User: The target is the PhnA protein from Myxococcia.

Target sequence: MAKGKDKHNAYQNALQLLGKDLARRAKSKCELSGTPGTLRIFDLEGFGTEPSLDHTLMVCPEVAAHLEHKGLKGAALHYLETAVWSELPVIRRAAVRILEAVDEPWAREAIDNAKMMDANTAEDDEVY

Starting nanobody, numbered sequentially: QVQLQESGGGLVQAGGSLRLSCAVSGSTSNIFLVGWYRQAPGKQREFVASIDIDGDTNYRDSVKGRFTISRDNAKNTVYLQMNSLKPEDTAVYYCNAQSWGSGGPLDPIEYWGQGTQVTVSS

In silico complex, binder last:
């Protein structure tokens, strides 16, 4: 029947409605690496959660691959050291998702920095 | 379907200026980003500048302050004003448009022009 297809279509429609707001927040650049050019939407929660700005990002194709744990070569990952200090929790969360697949001392330090930033933002009543 | 037509390329001496045009036609209502890329012989195609539906712009660092992207919505045309041109700006310049069409928001559709040659002599 169409039950699963109806939910999938609703999900895609909800993502499309977010697209302009995401592009505006991202200033039409990759929200992790700052790379302009071709962009796509990435949803950290996926199909089972209603899309929102709190868990979706605009990313370039290379960073989208990193979020899927592909192409994790050290030189290409330097943007993560800055991304963990972002004022936006969704960006820090995405950075940690990549870092968790890197299994290196610098990546563990970056994760700790993101956790520190998470704690600081929660205390400040943040800008969600 | 979207068609992109570039014009305005040519030969210019270093320090000179050129203005590229990209006329966008067809089913344009879902285009959210238009930009310029360039490719020099033996190099990979690289981003130059972009402008979105709200008028927000982005530039490659090496062209900031020298190049300006702008849009004329009435003519569906995007311009790249290139000032203080240098020999390293020599390349084929391509217009690119991105649309969230029937393929869904996770996989935008890209359209490319045929390219226009820019040659900057010393």
């Amino acid at each position: 029947m169409a039950k699963g297809k109806d939910k999938h279509n609703a999900y895609q429609n909800a993502l499309q409605l977010l697209g302009k707001d995401l592009a505006r927040r991202a200033k039409s650049k990759c929200e992790l690496s700052g790379t302009p050019g071709t962009l796509r939407i990435f949803d950290l929660e996926g199909f089972g959660t209603e899309p929102s700005l709190d868990h979706t990002l605009m990313v370039c194709p290379e960073v989208a691959a990193h979020l899927e744990h592909k192409g994790l070569k050290g030189a290409a990952l330097h943007y993560l050291e800055t991304a963990v200090w972002s004022e936006l929790p969704v960006i820090r969360r995405a950075a940690v998702r990549i870092l968790e697949a890197v299994d290196e001392p610098w990546a563990r330090e970056a994760i700790d920095n993101a956790k520190m930033m998470d704690a600081n933002t929660a205390e400040d009543d943040e800008v969600y | 379907q979207v068609q992109l037509q570039e014009s305005g390329g040519g030969l210019v001496q270093a320090g000179g200026s050129l203005r590229l045009s990209c006329a966008v036609s067809g089913s344009t209502s879902n285009i959210f980003l238009v930009g310029w890329y360039r490719q020099a012989p033996g190099k990979q195609r690289e981003f130059v500048a972009s402008i979105d539906i709200d008028g927000d712009t982005n530039y490659r660092d090496s062209v900031k302050g020298r190049f300006t992207i702008s849009r004329d919505n009435a003519k569906n045309t995007v311009y790249l004003q290139m000032n203080s041109l240098k020999p390293e700006d020599t390349a084929v310049y391509y217009c690119n448009a991105q649309s969230w069409g029937s393929g869904g928001p996770l996989d935008p559709i890209e359209y490319w022009g045929q390219g226009t040659q820019v040659t900057v002599s010393s």

Reply: All structures and binding effects here come from computation, not experiment.

User: What do the binder swaps Asp54Gln in CDR2 and Trp100Asn in CDR3 do?

Reply: The starting design cannot be placed reliably on the target, so the old contacts are unknown. This variant ranks worse. Its placement is also uncertain, leaving the result unexplained, and the start remains the current lead.

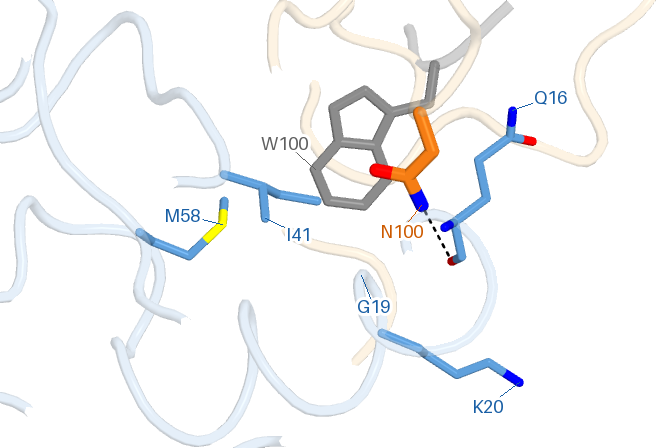
Trp100Asn, with the old side chain gray, the new one orange, and target Gln16, Gly19 and Lys20 blue. Each close-up shows one of several predicted models, with close polar atoms joined by dashes; some don't hold up in repeat predictions, and the text doesn't count them.

User: What about Trp100Leu alone?

Reply: Trp100 again has no dependable contacts to compare. The variant outperforms the start in silico and becomes the current lead. Leu100 rests against target Gln16 and Gly19, and its backbone hydrogen-bonds to Gln16. This helix probably suits a medium hydrophobic side chain better than a bulky or polar one.

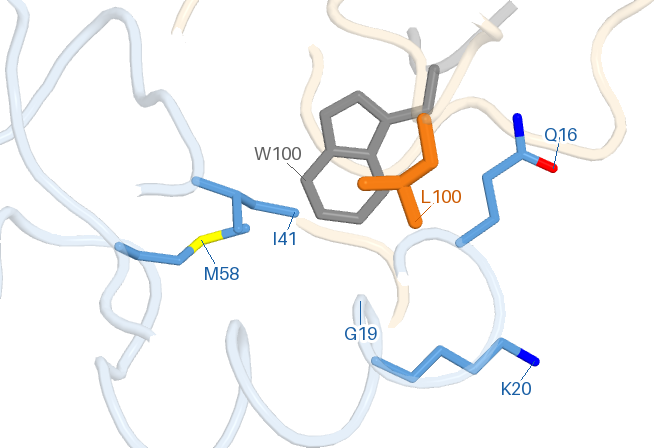
Trp100Leu beside target Gln16, Gly19 and Lys20.

User: And Ser102Pro with Glu110Leu, both in CDR3?

Reply: Ser102 grazes target Gln12, while Glu110 hydrogen-bonds to target Thr38. The pair is predicted to be advantageous and is kept. Pro102 still only grazes Gln12, Leu110 lies against Thr38, and binder Asn58 gains a hydrogen bond to the target's Lys27 backbone. Loop stiffening or nonpolar packing could help, but the effects cannot be separated.

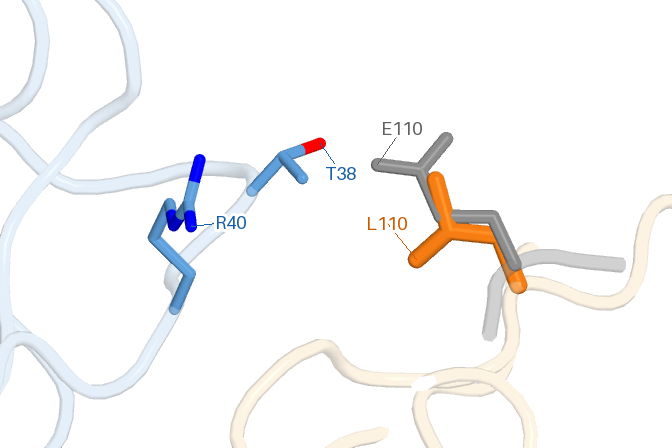
Glu110Leu near target Thr38 and Arg40.

User: How do Leu33Ile in CDR1 and Asp52Asn in CDR2 fare?

Reply: Both old residues touch target Ser28, with Asp52 hydrogen-bonding to it. The pair is predicted to be tolerated, ranking about level, and is not adopted. Asn52 keeps that bond and Ile33 also reaches target Leu39, while binder Tyr37 loses target Gly37 and Thr38. Gains and losses may cancel.

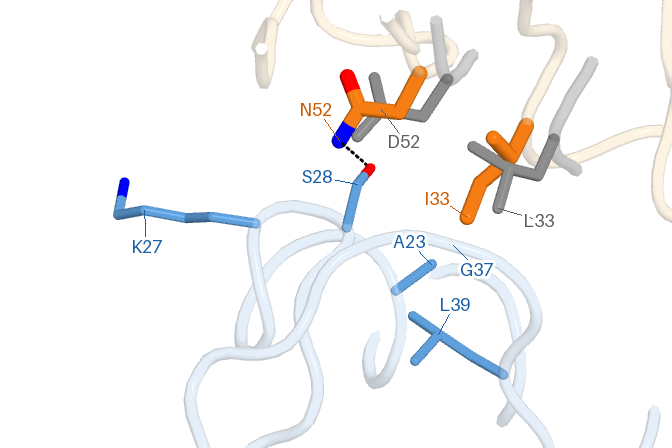
Leu33Ile and Asp52Asn around target Ser28 and Leu39.

User: What if Asp52Asn comes with Ile53Asp?

Reply: Asp52 bonds to target Ser28, and its neighbor Ile53 leans on target Lys20. This variant ranks better and becomes the current lead. Asn52 retains the bond, Asp53 forms a salt bridge with Lys20, and binder Ile31's backbone bonds to that lysine too. Charge pairing is a plausible reason, although Ile53Asp is not tested alone.

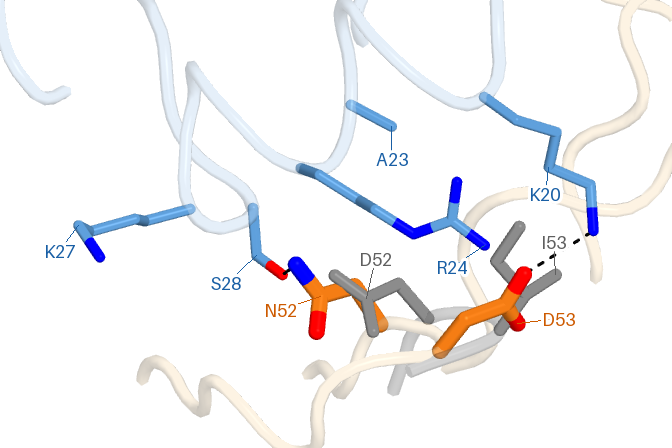
Asp52Asn and Ile53Asp with target Lys20, Arg24 and Ser28.

User: What does Asn52Val do?

Reply: Asn52 touches and hydrogen-bonds to target Ser28. The swap underperforms in silico and is dropped. Valine contacts target Ala23, Arg24 and Ser28, but its side chain cannot hydrogen-bond. The salt bridge to Arg24 also moves from binder Asp54 to Asp53. This spot seems to prefer a polar residue.

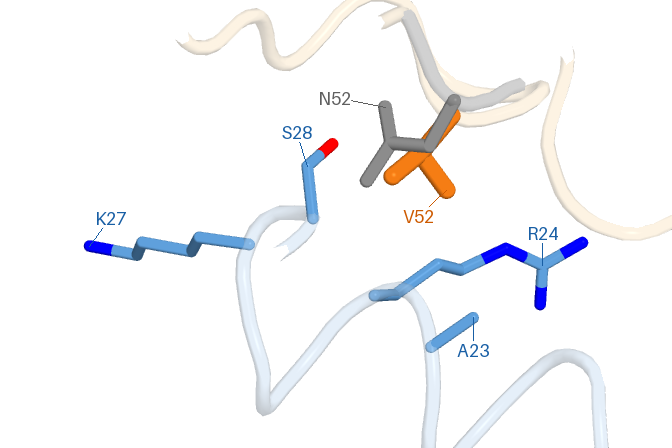
Asn52Val among target Ala23, Arg24 and Ser28.

User: And Leu110Ile?

Reply: Leu110 sits against target Thr38. The variant ranks worse, so leucine stays. Ile110 only brushes Thr38, suggesting that branching nearer the backbone spoils the fit despite similar hydrophobicity.

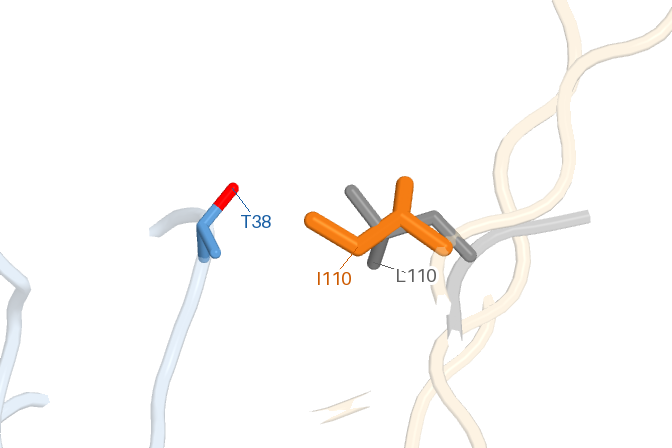
Leu110Ile beside target Thr38.

User: What about Phe32Arg in CDR1 with Ser50Asn in CDR2?

Reply: Phe32 nestles against target Ala23 and Met58, while Ser50 hardly reaches target Ser28. The pair is predicted to be severely damaging and is discarded. Asn50 bonds to Ser28's backbone, but Arg32 merely skims target Lys20, which loses its salt bridge with binder Asp53. Trading aromatic packing for a positive charge near lysine may be responsible, though neither swap is isolated.

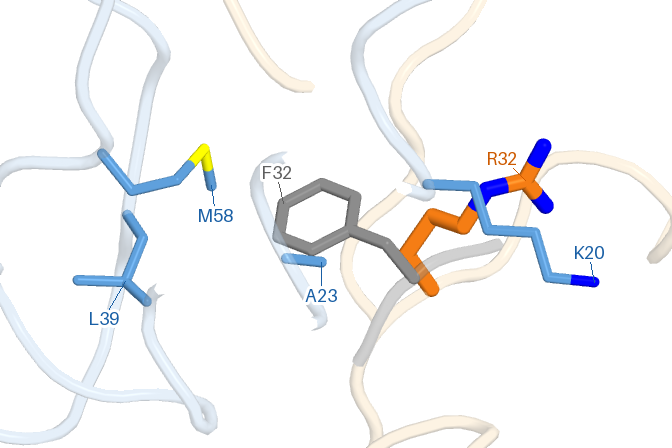
Phe32Arg with target Lys20, Ala23 and Met58.

User: How does Leu106Arg in CDR3 compare?

Reply: Leu106 contacts target Leu15 and Ile41, and its backbone bonds to target Arg40. The variant underperforms the current lead in silico and is set aside. Arg106 exchanges those contacts for a hydrogen bond to target Tyr11, probably poor compensation for leaving a hydrophobic patch.

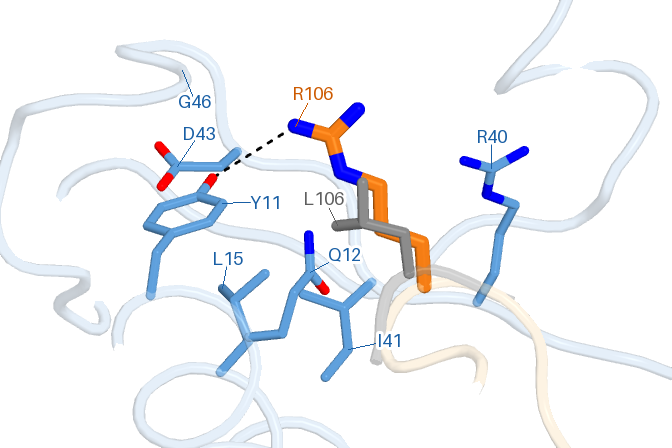
Leu106Arg near target Tyr11, Leu15, Arg40 and Ile41.

User: And Gly101Thr, in the same loop?

Reply: Gly101 makes only faint contact with target Gln16. This swap is predicted to be advantageous and joins the current lead. Thr101 hydrogen-bonds to Gln16 through both backbone and side chain, while the backbones of binder Gly103 and Pro105 gain bonds to target Asn13 and Gln16, respectively. Replacing flexible glycine may settle the loop against the helix.

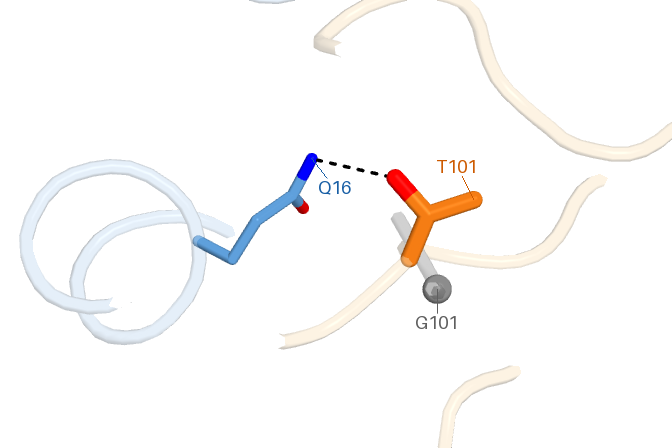
Gly101Thr beside target Gln16.

User: What happens with Ile31Leu in CDR1 and Asn58Lys in CDR2?

Reply: Ile31's backbone bonds to target Lys20. Asn58 bonds to the backbones of target Lys27 and Ser28 and touches target Ser28, Lys29 and Pro36. The variant ranks far worse, and neither swap is kept. Leu31 preserves its bond, whereas Lys58 keeps the packing without the hydrogen bonds. That loss, plus positive charge near target lysines, is the likelier cause, but Leu31 may contribute.

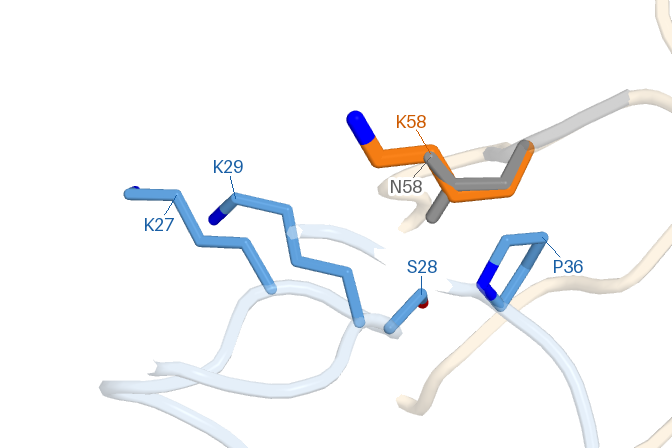
Asn58Lys with target Lys27, Ser28, Lys29 and Pro36.

User: What does Leu33Ile do by itself?

Reply: Leu33 now touches target Ser28 and Leu39. The swap is predicted to be damaging, so leucine remains. Ile33 has the same partners, but binder Asn52 and Asp56 lose backbone bonds to Ser28, even as Asn52's side chain gains one. Isoleucine may disturb this arrangement of CDR2, a cost not apparent in its earlier pairing on a different lead.

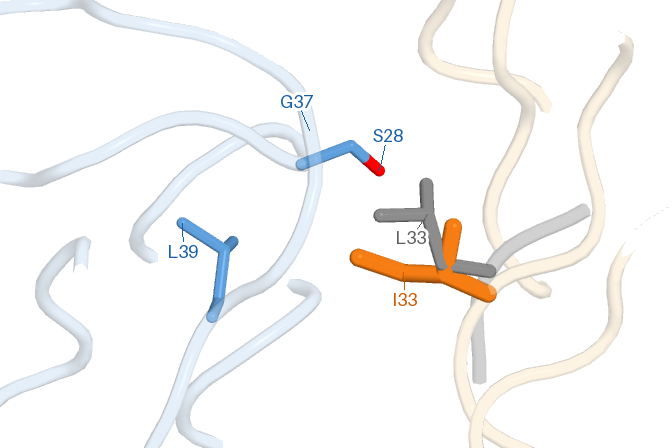
Leu33Ile near target Ser28, Gly37 and Leu39.

User: And Leu33Ile with Ile109Thr in CDR3?

Reply: Leu33 meets target Ser28 and Leu39, while Ile109 has no consistent partner on the target. This variant ranks worse and is dropped. Ile33 keeps both contacts and Thr109 finds none, while binder Asp56 again loses its bond to Ser28. Leu33Ile could account for the decline, leaving threonine's effect unclear.

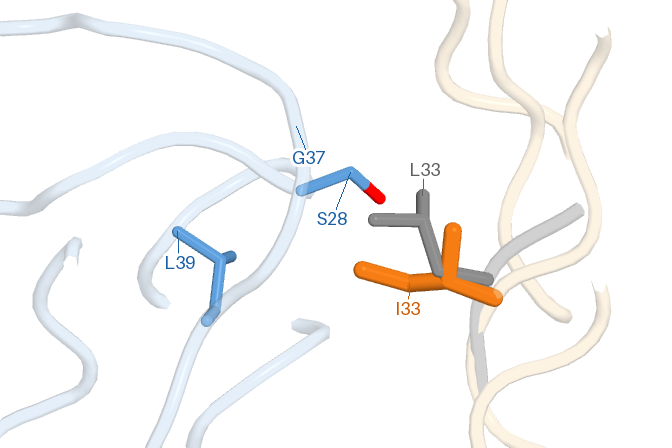
Leu33Ile with target Ser28, Gly37 and Leu39.

User: What about Asn30Asp in CDR1?

Reply: Asn30 just brushes target Lys20. In silico the swap underperforms, leaving the current lead unchanged. Asp30 forms no salt bridge with that lysine. Farther away, binder Thr101 loses its backbone bond to target Gln16, and binder Leu106 loses target Ile41, so the cost may be indirect.

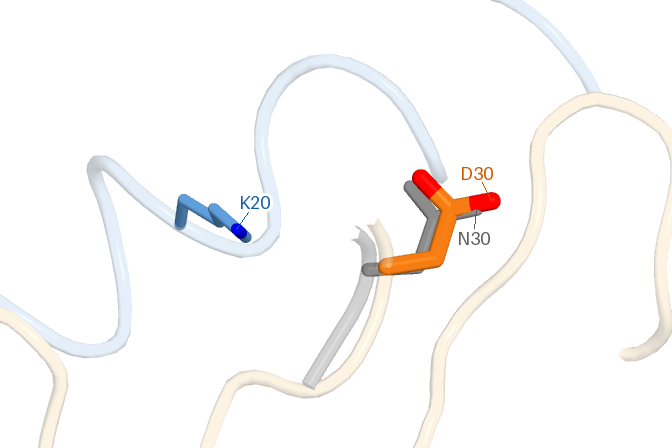
Asn30Asp beside target Lys20.

User: How does Ser99Ala in CDR3 fare?

Reply: Ser99 has no lasting contact with the target. The variant ranks worse, so serine stays. Ala99 has none either, and the contacts do not explain the result.

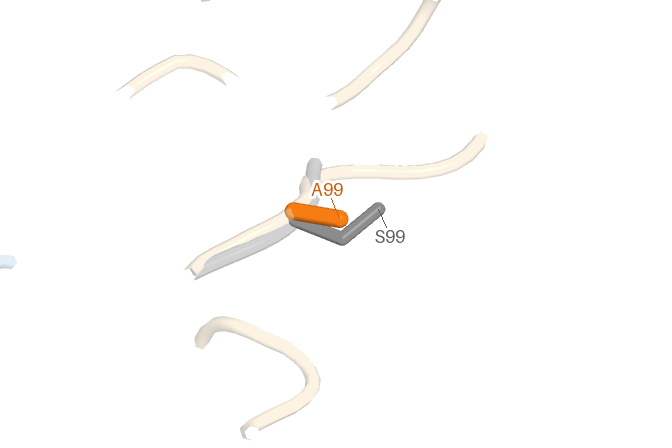
Ser99Ala, with no target residue close enough to draw.

User: Which design ranks best overall?

Reply: The one carrying Asp52Asn, Ile53Asp, Trp100Leu, Gly101Thr, Ser102Pro and Glu110Leu. It ranks far better than the start, with moderate confidence in its predicted interface.

Its sequence: QVQLQESGGGLVQAGGSLRLSCAVSGSTSNIFLVGWYRQAPGKQREFVASINDDGDTNYRDSVKGRFTISRDNAKNTVYLQMNSLKPEDTAVYYCNAQSLTPGGPLDPILYWGQGTQVTVSS

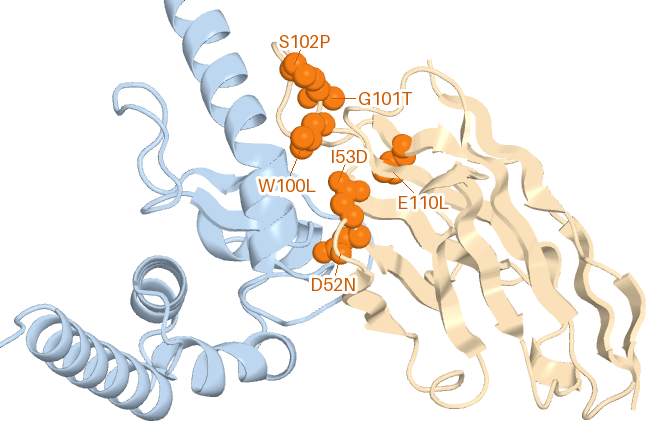
The final complex, with the target pale blue, the binder pale orange and the changed side chains as orange spheres.

User: What does this target want from a binder?

Reply: The predictions favor hydrophobic binder residues at several sites: Phe32 against target Ala23 and Met58, Leu100 against target Gly19 and Lys20, and Leu106 against target Leu15 and Ile41. At binder positions 33 and 110, they prefer leucine to isoleucine.

They also favor polar partners around that packing. Binder Asp53, Asp54 and Asp107 pair with target Lys20, Arg24 and Arg40, respectively. Binder Asn52 and Asn58 hydrogen-bond to the target loop around Ser28, and binder Thr101 to target Gln16.

They disfavor valine at binder position 52, aspartate at 30 and alanine at 99. Variants placing a positive charge at 32, 58 or 106 also rank worse, although only the swap at 106 is tested alone.